# Nanobody design against a UPF0033 domain-containing protein

The binder covers two neighbouring surfaces of its target, a UPF0033 domain-containing protein from Alphaproteobacteria: a largely hydrophobic helical patch, and a pair of strands that, with their connecting loop, carry several charged residues. All structures and outcomes here are computed predictions, and none has been measured in an experiment.

Target sequence: MWNLDLTGLKCPLPTLKARKALNGAPAGKQVRILADDPMAAIDLPHFVAGSKHRLIESGRDGETLWFVIEAGGPPAPIDCPFDAVS

Starting nanobody (VHH): QVQLVESGGGLVQAGDSLRLSCAASGRTSSLYAMAWFRQAPGKEREFVAAIDWERGRTYYADSVRGRFTISKDNAKNTVNLRMNSLKSEDTAIYYCAAIWLVRGRSPRRRLLYMYWGQGTQVTVSS

Backbone model:
């Protein structure tokens, strides 16, 4: 399990850094993310829901938010259009 | 058991104002934050505005900053979105979201859970 401490960062930085870490992680890798900006509770679940990643669990411990996310691998590649024309 | 009821949508002309409301109801321990998202036909759902419940901090997408104002009524667990200077590109279904802190399986931790409303249509004509 990778641990990513994003406390002290403000929107949009926690979600941007979490996205980079998750998209770079091997499929099936669990990443535990900490944040203390309340916006992370909105941004991270929304990002994960539109991705291959899976939100396992999230919560709050004191003022700190935590998220456990399983990486689903990198985003799908965009279809290559050159064969449609050339 | 948690229900979110949006209201206030409708058809208006460019430059007009509207106020959306979303009331959260049901058996819950505490509300953590509420937010508005929107989805235009053929587009992905996008963030509009959010407010945290504890400190009342507000957050806005760049496209609405200065035109939209989010506010809350703690006594009613209600969030409002005042939309001024509406443009045709603001046409969308607007969804309310609520993030709750609920008692988890661990006695020392509270879990976050996100609920979505059914959406309310806002149409801005020229």
């Amino acid at each position: 399990m990778w641990n990513l401490d994003l406390t002290g960062l403000k929107c949009p930085l926690p979600t941007l850094k979490a996205r980079k870490a998750l998209n770079g992680a091997p499929a099936g890798k669990q990443v535990r993310i900490l944040a203390d900006d309340p916006m992370a509770a909105i941004d991270l679940p929304h990002f994960v829901a539109g991705s291959k990643h899976r939100l396992i669990e999230s919560g709050r411990d004191g003022e700190t938010l935590w998220f456990v996310i399983e990486a689903g691998g990198p985003p799908a590649p965009i279809d290559c259009p050159f064969d449609a024309v050339s | 058991q948690v229900q979110l009821v949006e209201s206030g949508g409708g058809l208006v002309q460019a430059g007009d104002s509207l106020r959306l409301s979303c009331a959260a109801s049901g058996r819950t321990s505490s509300l953590y934050a509420m937010a508005w998202f929107r989805q235009a036909p053929g587009k992905e759902r996008e963030f509009v505005a959010a407010i945290d419940w504890e400190r009342g901090r507000t957050y806005y997408a760049d496209s609405v900053r200065g035109r939209f104002t989010i506010s809350k009524d703690n006594a009613k667990n209600t969030v409002n979105l005042r939309m001024n200077s509406l443009k045709s590109e603001d046409t969308a279904i607007y969804y309310c979201a609520a993030i709750w802190l609920v008692r988890g399986r661990s006695p020392r931790r509270r879990l976050l859970y996100m609920y979505w409303g059914q959406g309310t249509q806002v149409t801005v004509s020229s």

Numbering is sequential along each chain, not by an antibody scheme. Initially, the binder's CDR1, CDR2 and framework lie over target residues P38, M39 and I42, while CDR3 runs along the target strand from E57 to R60. Each candidate is made from, and compared with, the parent sequence, meaning the best design so far.

## 1. R109Y

Binder R109, in CDR3, rests against target W66 and near the like charge of target R32. With tyrosine here, the candidate ranks far lower. No reliable pose emerges, so contacts cannot explain the loss.

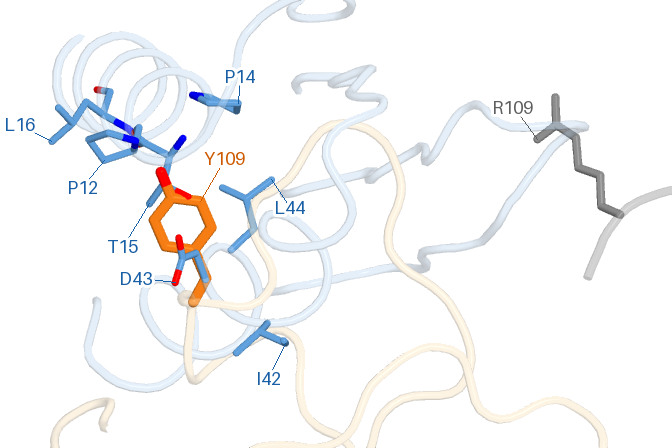
R109Y laid onto the parent's pose, with the old side chain gray, the new one orange and target residues, including P14, I42 and D43, blue. Here and below, any dashes link polar atoms that lie close in one sampled model; the text follows the consensus of the predictions, so the two can differ.

## 2. A33D

In CDR1, A33 only grazes target I42. Changing it to aspartate is predicted to be very damaging. The binder's placement becomes uncertain, plausibly because a charge is costly to bury beside a hydrophobic patch.

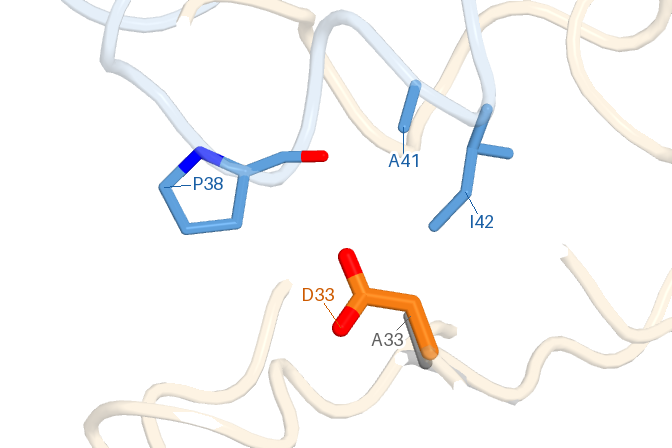
A33D overlaid on the parent's pose, with target P38, A41 and I42.

## 3. A35F and L111N

This candidate enlarges A35 of CDR1, which touches target I42, and puts a polar residue at L111 of CDR3, which lies against target E57 and W66. The modelled interface deteriorates sharply, leaving no dependable pose. Crowding at 35 or lost hydrophobic contact at 111 could each be responsible.

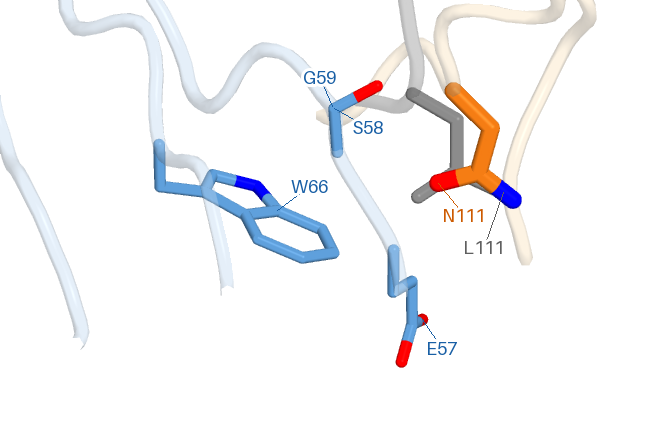
L111N beside target E57, S58, G59 and W66.

## 4. Y32F and R55Y

Y32 in CDR1 contacts target P38, A41, R60 and L65, whereas R55 in CDR2 hardly reaches target E63. The doubly changed candidate is far inferior by the score. Without a trustworthy pose, it is unclear whether the missing hydroxyl or the added ring matters more.

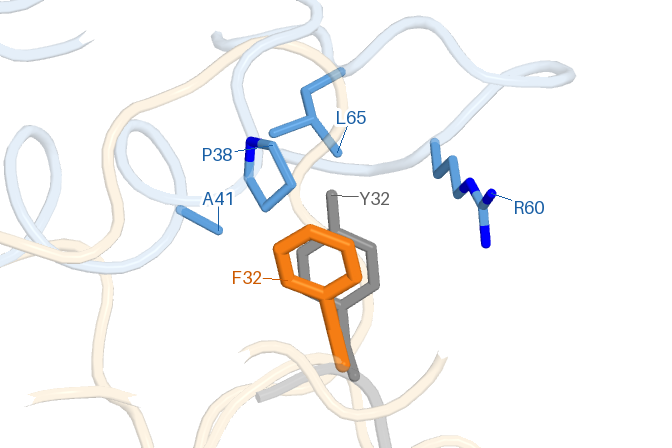
Y32F placed on the parent's pose, with target P38, A41, R60 and L65.

## 5. L101I and M114V

Both changes fall in CDR3, where L101 leans on target R60 and M114 brushes target I42 and P45. The candidate ranks lower. I101 still meets R60, V114 settles against P45, and binder R110 adds contact with R60, so the contacts offer no clear reason.

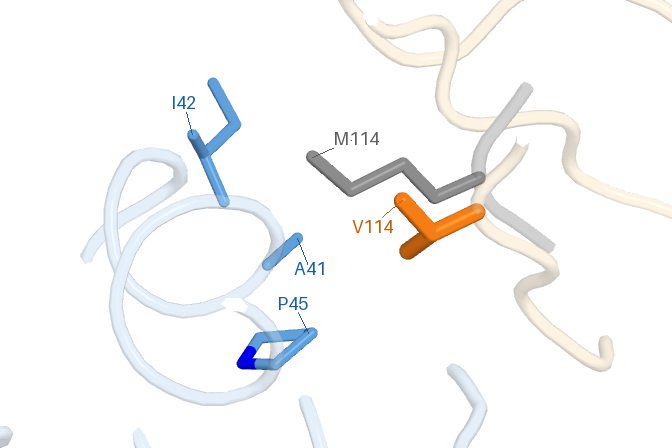
M114V with target A41, I42 and P45.

## 6. S29A and R110E

S29 in CDR1 has no lasting target contact, while R110 in CDR3 shares a backbone hydrogen bond with target R60. Together, the changes are predicted to destabilize the complex greatly. No pose is well defined. Position 110 is the likelier cause because it lies in the interface, but neither change is tested alone.

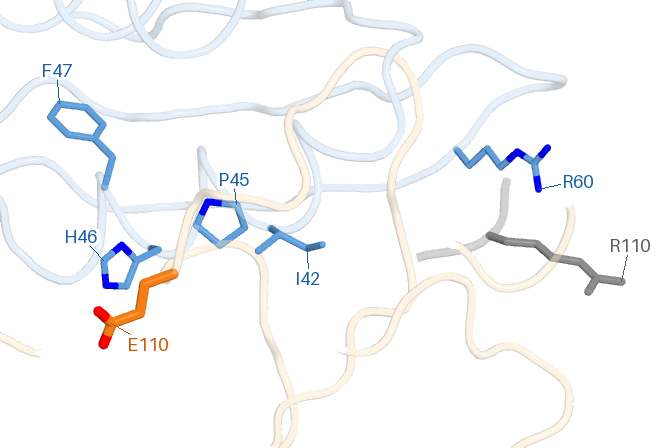
R110E superimposed on the parent's pose, with target residues including I42, H46 and R60.

## 7. R55K

Lysine keeps the positive charge of binder R55, which skims target E63. The change is predicted to be tolerated, with no clear gain, and the starting design remains the parent sequence. K55 has no persistent partner, and binder I99 picks up target A41. Position 55 appears to be peripheral.

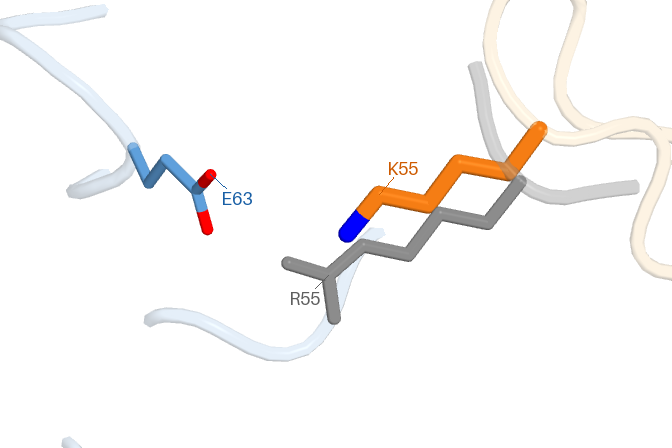
R55K with target E63.

## 8. D52W

A large aromatic residue replaces D52 of CDR2, which makes only glancing contact with target P38. The modelled interface improves, and this candidate becomes the parent sequence.

W52 spreads across target P38, M39 and I42. Binder Y59 gains target C11 and binder W116 gains target H46, while binder Y32 loses P38 and L65, and binder E54 is no longer close to the like charge of target E63. The indole ring probably covers nonpolar surface that a short, charged side chain suits poorly.

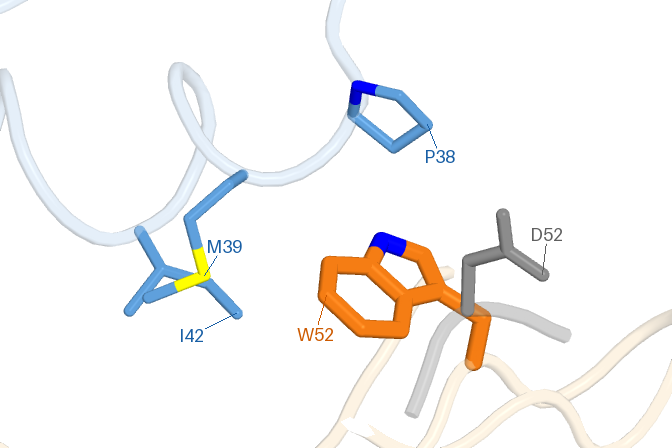
D52W with target P38, M39 and I42.

## 9. R110G

Glycine removes the side chain of binder R110, whose hydrogen bond to target R60 runs from backbone to backbone. The result is superior by the score and is carried forward. The bond survives and binder R109 now meets target D61, although binder Y59 loses target C11 and binder R103 approaches the like charge of R60. Glycine's flexibility may help CDR3 fit along the strand.

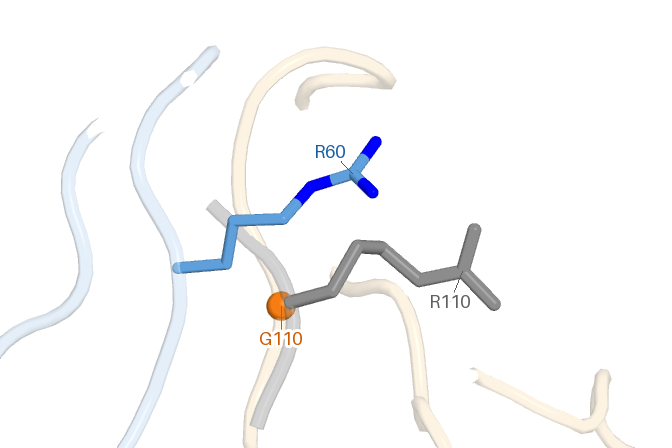
R110G with target R60.

## 10. G110L

Binder G110, bonded through its backbone to target R60, now becomes leucine. This is predicted to destabilize the complex. That bond persists, but binder R108 loses its backbone bond to target G62, binder R109 shifts from target D61 to W66, and binder R103 leaves R60. A side chain at 110 seems to disturb the neighbouring loop.

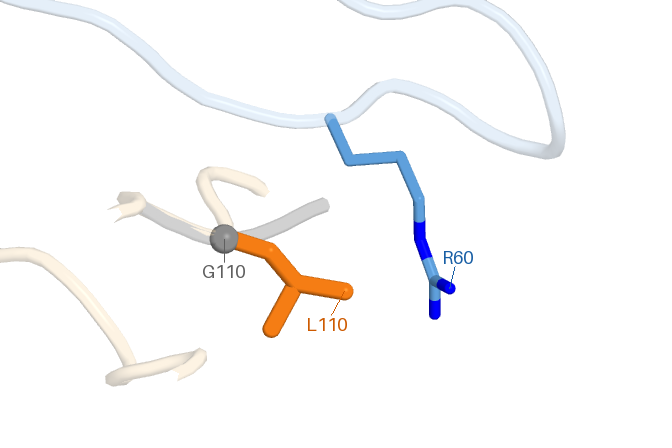
G110L with target R60.

## 11. R108N

R108 in CDR3 forms a main-chain hydrogen bond with target G62. With asparagine, the candidate ranks about level with the parent sequence, which is retained. N108 makes the same bond, suggesting that the backbone does the work at this stage.

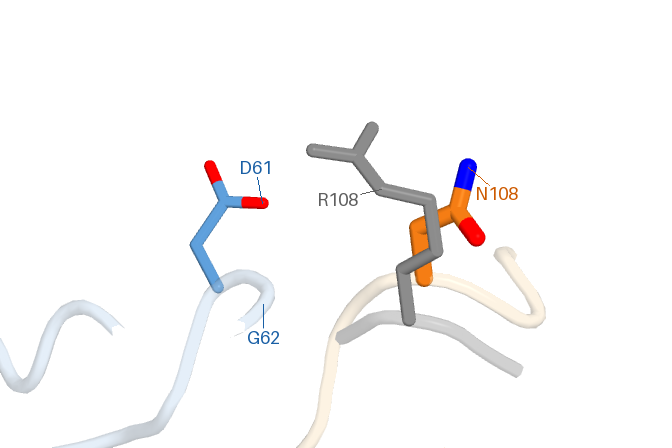
R108N with target D61 and G62.

## 12. G110P

Proline takes the place of binder G110, the backbone partner of target R60. The modelled interface deteriorates severely, and the binder cannot be placed with confidence. Proline restricts the backbone and lacks an amide hydrogen, either of which could spoil pairing with the strand.

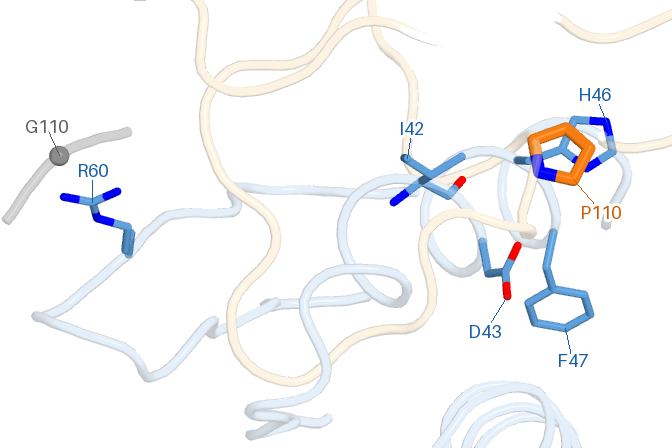
G110P laid onto the parent's pose, with target residues including I42, H46 and R60.

## 13. Y59A and L101D

Y59 of CDR2 lies against target M39, and L101 of CDR3 by now only grazes target R60. Changing both is predicted to be advantageous, and both changes enter the parent sequence.

A59 keeps little contact with M39, but D101 presses against R60 and forms a salt bridge with it. Binder R108 adds a backbone hydrogen bond to R60 and contact with target D61, while binder M114 loses target I42. The new charge pair is a likely contributor, though this candidate cannot separate the two changes.

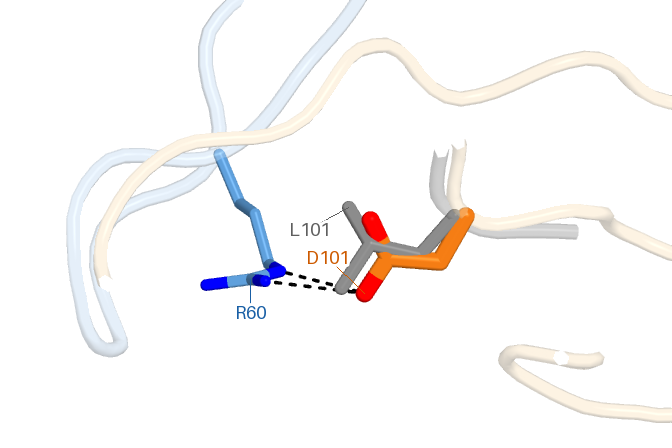
L101D with target R60.

## 14. L112S

L112 in CDR3 makes backbone hydrogen bonds to target S58 and covers target G59. The serine candidate is far inferior by the score and yields no credible pose. Serine could offer the same backbone bonds, so leucine's nonpolar bulk probably matters, perhaps by shielding them from water.

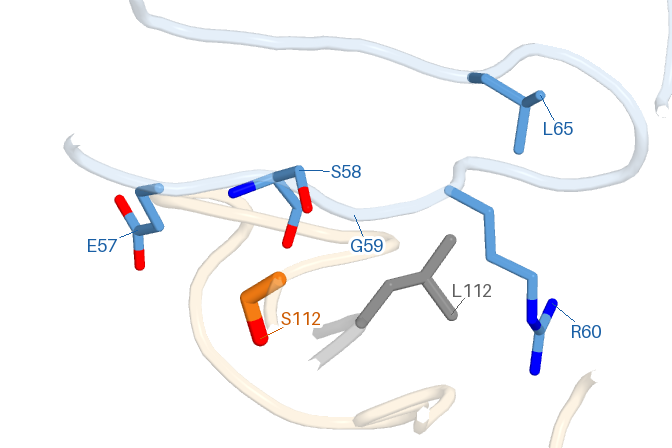
L112S overlaid on the parent's pose, with target residues including S58, G59 and L65.

## 15. D101N

Asparagine keeps the approximate shape of binder D101 without the charge that pairs with target R60. The candidate ranks lower. N101 scarcely reaches R60, and the backbones of binder P107 and R108 lose their hydrogen bonds to it. This suggests that the salt bridge also holds R60 in position for the rest of the loop.

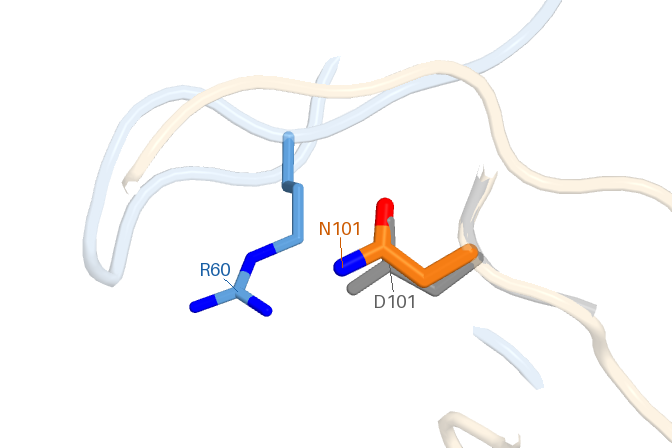
D101N with target R60.

## 16. R109F

In the current parent sequence, binder R109 touches target D61 and forms a salt bridge with it. Phenylalanine is predicted to be highly damaging. F109 keeps the contact but loses the charge pairing. That may be only part of the reason, since R109Y also ranks far lower in a design without this bridge. An aromatic ring may simply fit this loop position badly.

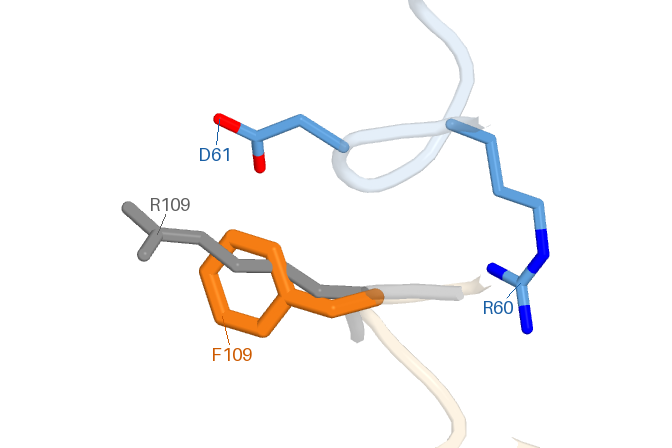
R109F with target R60 and D61.

## 17. W52D

Binder W52, which spans target P38, M39 and I42, returns to aspartate. The reversion is predicted to destabilize the complex strongly. D52 reaches P38 and M39 but not I42, binder F47 loses M39, and binder W116 loses target H46. New contacts from binder Y32 to target P38 and L65, and from binder A33 to I42, apparently cannot replace the tryptophan's hydrophobic cover.

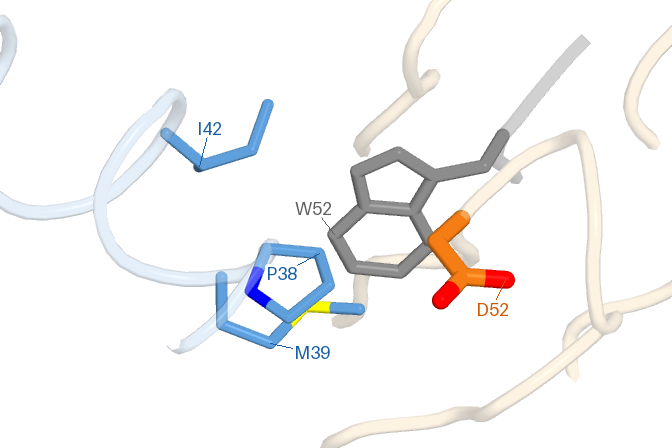
W52D with target P38, M39 and I42.

## 18. D101H and R108I

Binder D101 pairs with target R60, while binder R108 forms a salt bridge with target D61 and backbone bonds to target R60 and G62. With both replaced, the modelled interface deteriorates. H101 still touches R60, I108 keeps only the G62 bond, and binder P107 and R103 disengage from R60. Losing both salt bridges is a plausible cause, with the share of each unknown.

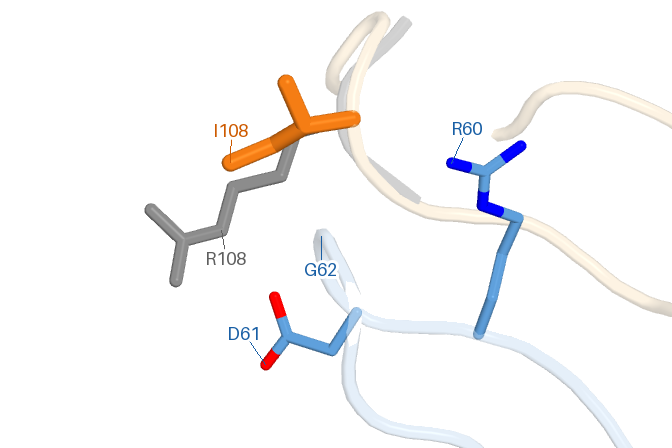
R108I with target R60, D61 and G62.

## 19. G110F and L111E

These changes add a ring at binder G110, the backbone partner of target R60, and a negative charge at binder L111, which rests on target E57 and W66. The candidate ranks far lower, with no reliable pose. Bulk at 110 may distort the loop, and glutamate may be repelled by E57, but the effects cannot be separated.

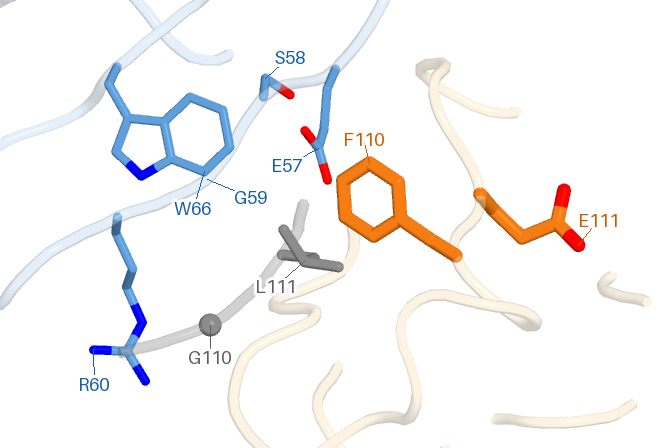
G110F and L111E placed on the parent's pose, with target residues including E57, R60 and W66.

## The resulting design

The best design overall is candidate 13, carrying D52W, Y59A, L101D and R110G. It ranks far higher than the starting nanobody, and its interface is predicted with confidence.

Final sequence: QVQLVESGGGLVQAGDSLRLSCAASGRTSSLYAMAWFRQAPGKEREFVAAIWWERGRTAYADSVRGRFTISKDNAKNTVNLRMNSLKSEDTAIYYCAAIWDVRGRSPRRGLLYMYWGQGTQVTVSS

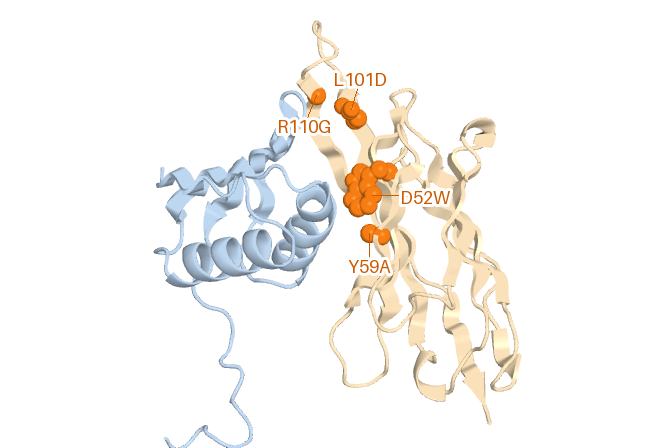
The final complex, with the target pale blue, the binder pale orange and side chains that differ from the start as orange spheres.

## What this target wants from a binder

Over the target's helical patch of P38, M39 and I42, the predictions favor broad hydrophobic cover. Binder W52 supplies it, alongside A35, F47 and I99, while binder F37 and W116 meet target H46. Aspartate is disfavored at binder positions 33 and 52.

Along the target's strand and loop, they favor backbone pairing by CDR3, with glycine at 110 and leucine at 112. Leucine at 111, against target W66, also looks worth keeping, although it is only replaced in double changes. Proline or bulk at 110 and serine at 112 are best avoided.

Around target R60 and D61, the predictions favor complementary charges: aspartate at binder position 101 rather than its neutral amide, and arginine at 109 rather than an aromatic residue.